Substitutions in a minibinder against ribosomal protein bS18

The target is small ribosomal subunit protein bS18.

Target sequence: MTNQNQSQTQTTQTVEKVSSRQKKKKRVCSFCVERIYDIDYKDVNRLKKFLTERGKIMPRRTTGNCARHQRQLTRAIKRARILALLPFIVE

Starting binder sequence: SEEEERARRRLARRAREKRRYISPEELGEIIDEVFPNPSDDEFVEAVAKARRILRRVQRELGQ

Predicted structure:
Amino acid sequence: MTNQNQSQTQTTQTVEKVSSRQKKKKRVCSFCVERIYDIDYKDVNRLKKFLTERGKIMPRRTTGNCARHQRQLTRAIKRARILALLPFIVE
Amino acid sequence: SEEEERARRRLARRAREKRRYISPEELGEIIDEVFPNPSDDEFVEAVAKARRILRRVQRELGQ
Repeated sequence: MTNQNQSQTQTTQTVEKVSSRQKKKKRVCSFCVERIYDIDYKDVNRLKKFLTERGKIMPRRTTGNCARHQRQLTRAIKRARILALLPFIVE
Repeated sequence: SEEEERARRRLARRAREKRRYISPEELGEIIDEVFPNPSDDEFVEAVAKARRILRRVQRELGQ
């Protein structure tokens, strides 16, 4: 018997969300595959692919990026937003 | 401050040479050329300074 059935309702939903996203997309970092070692904040067309419709930066579980590239991506998108190349979060 | 003044002169020169709007992409290229490897705070400041310079130059050219 798994402990915490009542708390598990919310935990189960959270786990299912994360598991579902990870299961639907293999965790392959496209930047590594393309041999891109430094992400350029000026490369707007590439960066915009990692934003949601609301302009949020997609998390690693969704992007499949390695930790290094995900950190670079986040920094690059924030810089592109400062230059008005990419949108900020839309609520 | 000497580096800051050089950056301002370089940016103003580039804007005058173009005699037109400097795109955000071109602005990023100028910032990368002048401020290699800036911290995040330095980047924010550099963009703000560059925009002030461009507005001043555009005003001078638009007259």

All structures and binding effects described here are computed predictions, not measurements.

1. What does R51→A do in the binder's third helix? Predicted affinity is about unchanged. Arginine hydrogen-bonds to the backbone of target I82 and L83 and rests against L83, whereas alanine meets target L86. The binder shifts, bringing its V47 to target L86 and its L54 to target F88, while its P24 leaves target L85. These gains may offset the losses. The starting design remains the baseline.

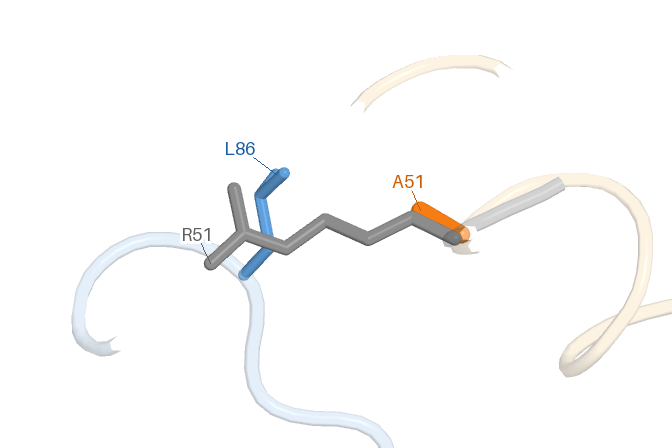
R51→A near target L86, with the old binder laid onto the new pose, the old side chain gray, the new one orange and target residues blue. Each close-up shows one of several predicted models, with close polar atoms joined by dashes; some don't hold up in repeat predictions, and the text doesn't count them.

2. How does F43→Y/R51→Q, both in helix 3, fare? This mutant is expected to be a weaker binder. In the baseline, F43 nestles among target Y41, R79, I82 and L83. An added hydroxyl may suit that largely nonpolar site poorly, and glutamine may miss arginine's backbone bonds, but the mutant cannot be placed reliably enough to tell.

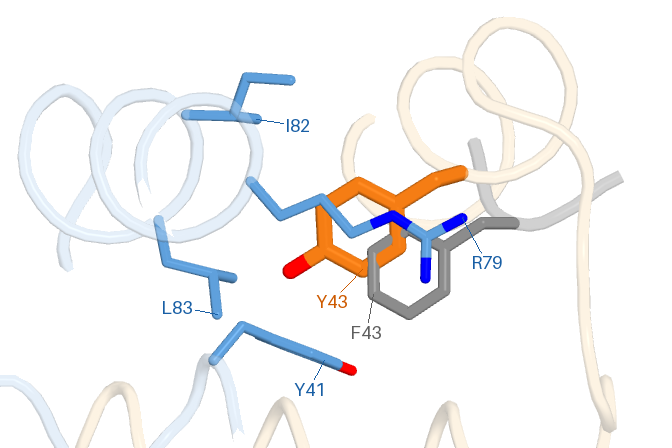
F43→Y with target Y41, R79, I82 and L83.

3. What follows from G28→Q/D40→Q? Predicted affinity falls sharply. Binder G28, in helix 2, makes a backbone hydrogen bond to target Y41, and binder D40, in helix 3, forms salt bridges with target R75 and R79. The new arrangement is uncertain, though crowding at position 28 or lost charge at position 40 could be responsible.

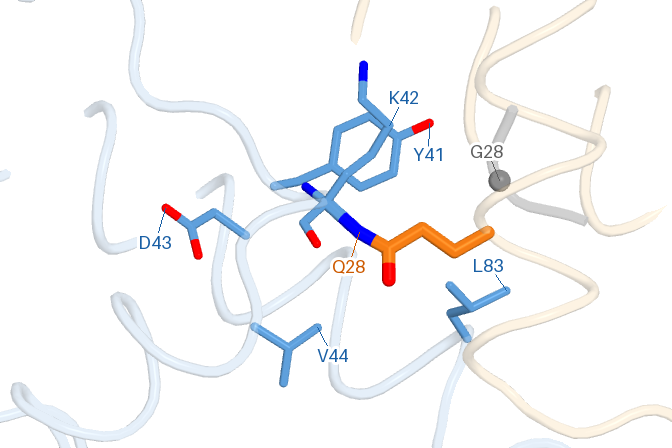
G28→Q with target Y41, K42, D43, V44 and L83.

4. What about D32→G/D40→E? The mutant is predicted to bind more weakly. Binder D32, in helix 2, lies against target Y41, hydrogen-bonds to it and forms a salt bridge with target K42. Glycine has no side chain to do this, while glutamate at position 40 keeps the charge but changes its reach. Either could matter, and no dependable pose emerges.

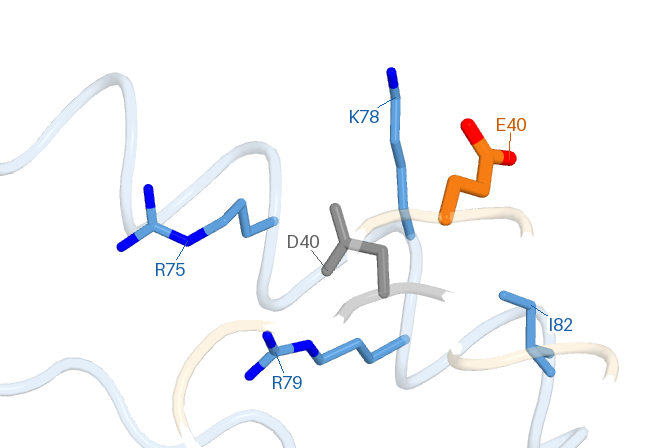
Binder D40→E with target R75, K78, R79 and I82.

5. How does F43→M behave on its own? Predicted affinity is much lower, and the binder's placement becomes unclear. Methionine is hydrophobic but flexible, which suggests that the site between target Y41, R79, I82 and L83 favors the flat, rigid shape of phenylalanine.

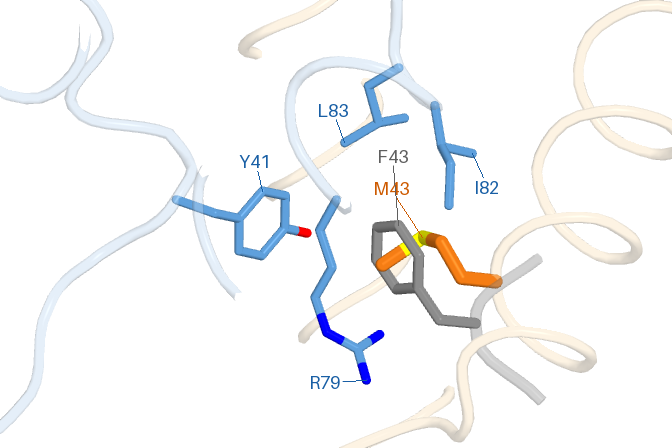
F43→M beside target Y41, R79, I82 and L83.

6. What happens with V47→A in helix 3? Predicted binding holds about steady, and the baseline stays. Valine sits against target I82 and L83, which alanine only grazes. Binder I31 now settles against L83, perhaps making up the difference.

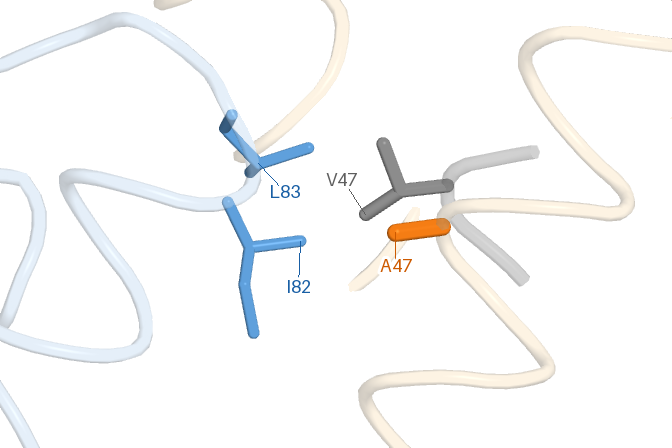
V47→A with target I82 and L83.

7. What does P24→M/F43→D do? The mutant is expected to be a far weaker binder. Binder P24, in helix 2, normally leans on target L85, and aspartate puts a charge where the F43 ring meets nonpolar surface. Burying that charge would plausibly be costly, but the new pose is unreliable and the two effects cannot be separated.

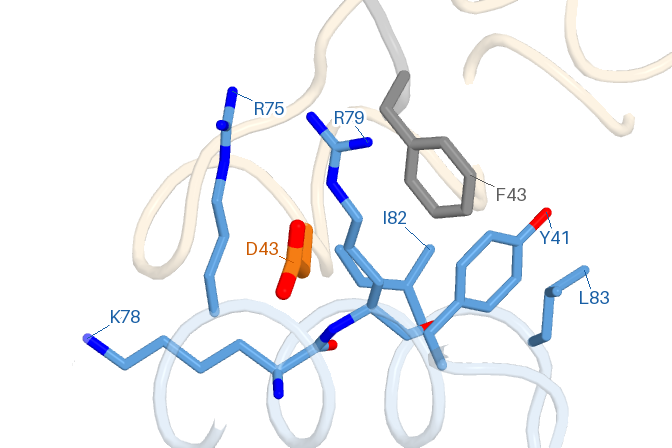
F43→D, laid onto the earlier design's pose, with target Y41, R75, K78, R79, I82 and L83.

8. And D32→Y alone? Predicted affinity falls. Tyrosine removes a negative charge close to the target's own D40, but it cannot form the salt bridge with target K42. That attraction may outweigh the repulsion, although the mutant's contacts remain uncertain.

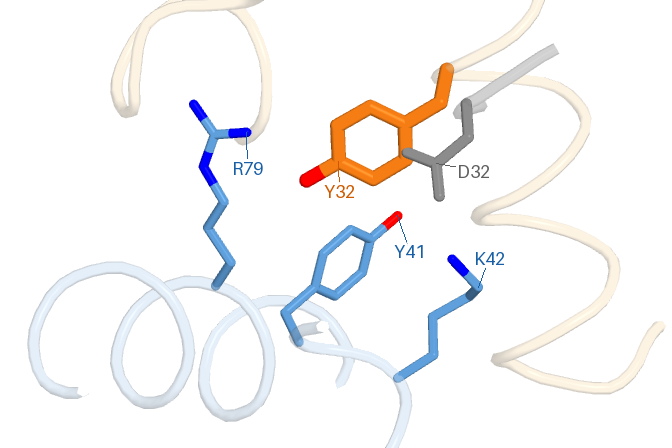
D32→Y, laid onto the earlier design's pose, with target Y41, K42 and R79.

9. What comes of A15→Y in helix 1? The mutant is predicted to bind much more tightly and becomes the baseline. Neither residue touches the target consistently, so contacts do not explain the gain. Tyrosine might steady the binder's own fold.

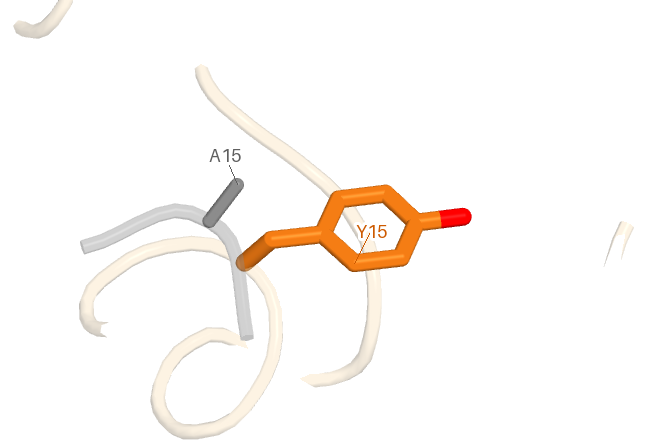
A15→Y, with the old binder laid onto the new pose and no target residue near enough to draw.

10. How does Y21→P/E25→K fare? Predicted affinity rises, and both substitutions join Y15 in the baseline. In helix 2, E25 only brushes target K42 and L85, whereas K25 lies against K42. Two lysines repel, so any benefit there presumably comes from their hydrocarbon stems. Binder P21 has no lasting target contact but may stiffen its loop, and binder D32 is again near target D40. Neither substitution can be credited alone.

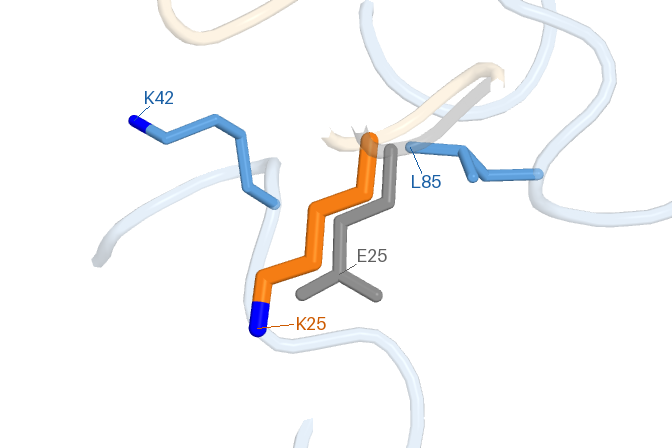
E25→K with target K42 and L85.

11. What does I22→V do in the same loop? Predicted affinity hardly moves, so the substitution is not kept. Neither side chain engages the target steadily, which may be why trimming one carbon matters little.

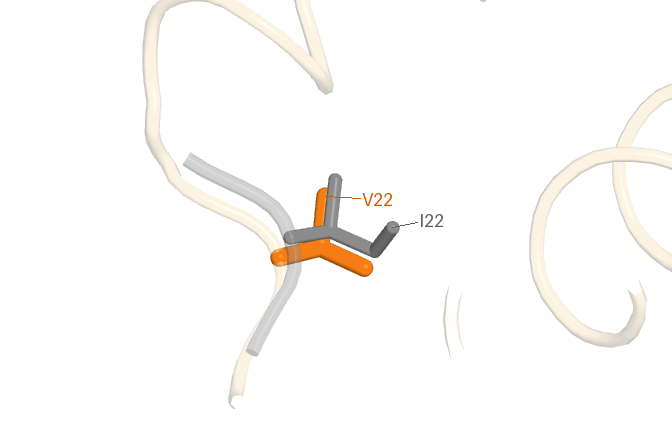
I22→V, with no target residue close enough to show.

12. What about P38→E/F43→L? Predicted affinity drops steeply. Binder F43 touches target Y41, R79 and I82, but leucine misses Y41, and the backbone hydrogen bond from loop position 38 moves from target R79 to R75. The binder also loses the bond from G28 to target Y41 and the salt bridge from its D40 to target R75. Binder N37 gains hydrogen bonds to target R79, binder V44 meets target I82, and binder D32 escapes the nearby like charge, but these changes apparently fail to compensate.

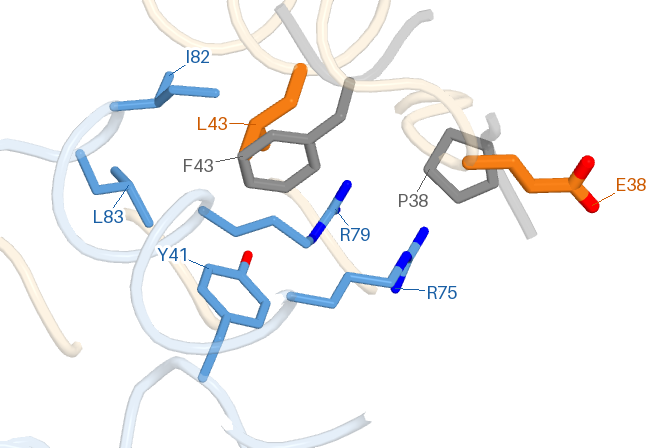
P38→E/F43→L with target Y41, R75, R79, I82 and L83.

13. What follows from A12→R in helix 1? The mutant is expected to bind about as well as the baseline, which stands. Neither residue holds a target contact, so the added charge probably has little to act on.

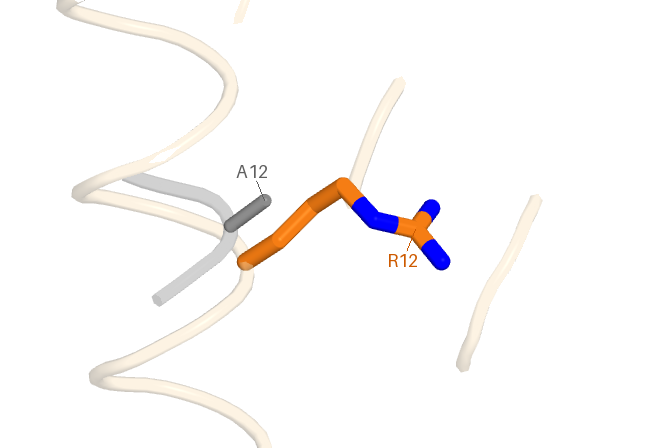
A12→R, with no target residue within drawing range.

14. How does L27→I/V47→A behave? It is predicted to bind far more weakly. Binder L27, in helix 2, rests on target L83, and binder V47 on both I82 and L83. Their replacements merely skim those residues, although binder I31 moves against L83. V47→A was tolerated in the starting design, so the cost may come from reshaping position 27 or from loosening both contacts at once.

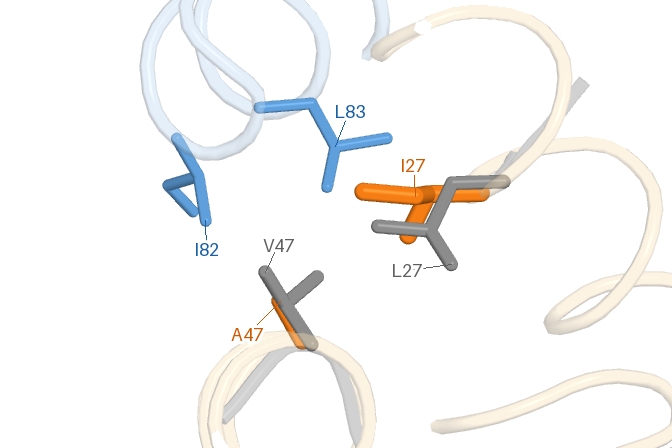
L27→I/V47→A with target I82 and L83.

15. What happens with K25→L/V47→F? Predicted affinity is far lower. Leucine still meets target K42, and phenylalanine still meets target I82 and L83. However, binder P24 parts from target L85, and binder R51 loses its bond to the I82 backbone. The larger ring may wedge the surfaces apart, though K25→L could contribute.

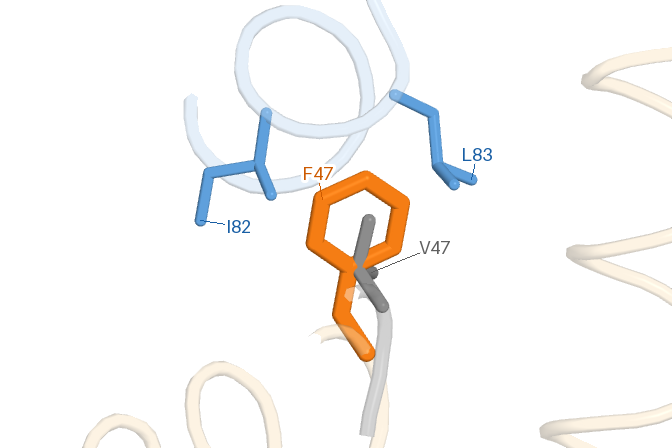
V47→F with target I82 and L83.

16. What comes of E3→H/F35→Y? Predicted binding is essentially the same, and neither substitution is carried forward. Binder positions 3, in helix 1, and 35, in a loop, lack persistent target contacts before and after, consistent with that result.

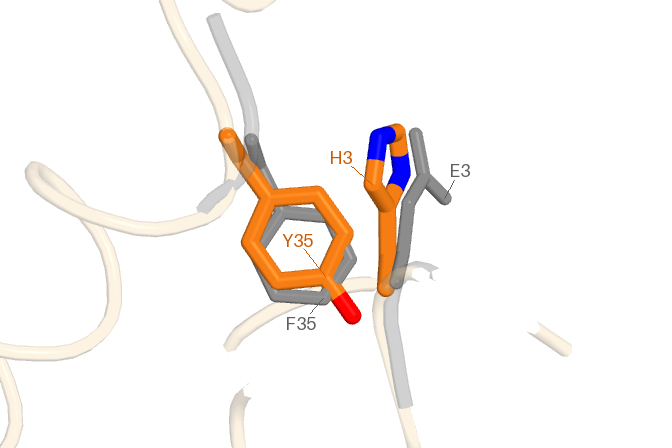
E3→H/F35→Y, with no target residue near enough to appear.

17. What does I31→F/V47→Y do? This mutant is expected to be a much weaker binder. In the baseline, I31 of helix 2 lightly touches target L83, and V47 fits against target I82 and L83. Two aromatic rings may overfill that space, but there is no trustworthy pose to confirm it.

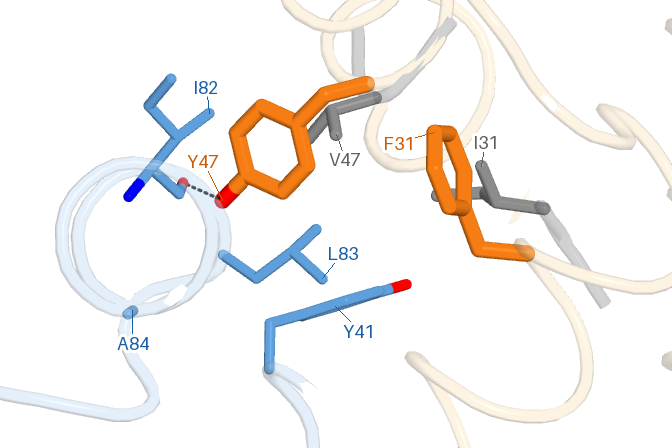
I31→F/V47→Y with target Y41, I82, L83 and A84.

18. How does E29→Y/I31→R, both in helix 2, fare? Predicted affinity falls a long way. Binder E29 lies against target K42, so tyrosine removes an acid beside a positive charge, while arginine brings a charge toward nonpolar target L83. Either could hurt, and the new contacts are unresolved.

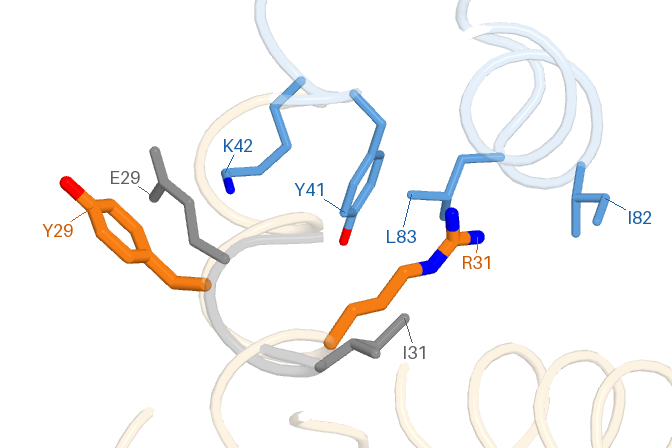
E29→Y/I31→R, laid onto the earlier design's pose, with target Y41, K42, I82 and L83.

The best design overall carries A15→Y/Y21→P/E25→K. It is predicted to bind much more tightly than the starting design, and its interface is modelled with confidence.

Final binder sequence: SEEEERARRRLARRYREKRRPISPKELGEIIDEVFPNPSDDEFVEAVAKARRILRRVQRELGQ

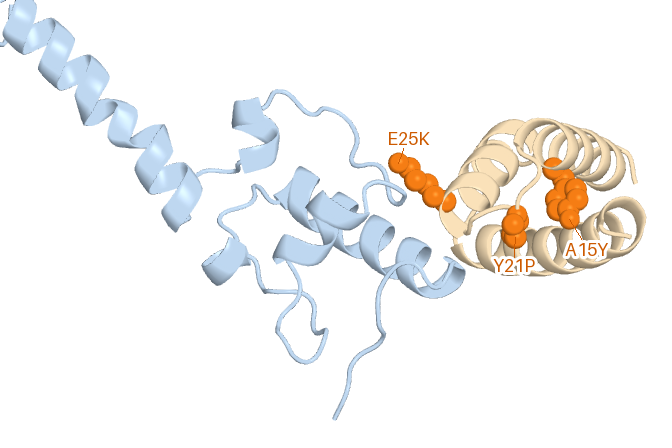
The whole final complex, with the target pale blue, the binder pale orange and side chains that differ from the start as orange spheres.

Against this target, the predictions favor a closely fitted nonpolar core: binder F43 against target Y41, R79 and I82, medium-sized aliphatic L27 and V47 over the target's I82 and L83 patch, and P24 beside target L85. Around it, they favor acids at binder positions 32 and 40, facing target K42 and the R75 and R79 pair respectively, and glycine at 28, whose backbone bonds to target Y41. Binder K25 and E29 also touch target K42. Binder R51 bonds to the target backbone, though alanine is tolerated singly there or at 47 in the starting design.

The predictions argue against replacing F43 or removing the acids at 32 and 40. Bulk at 28, 31 or 47 and charge at 31 also look unfavorable, although that evidence comes only from paired substitutions. They favor keeping P21 and K25 together, and above all Y15, whose large predicted gain shows that a position can matter without steadily touching the target.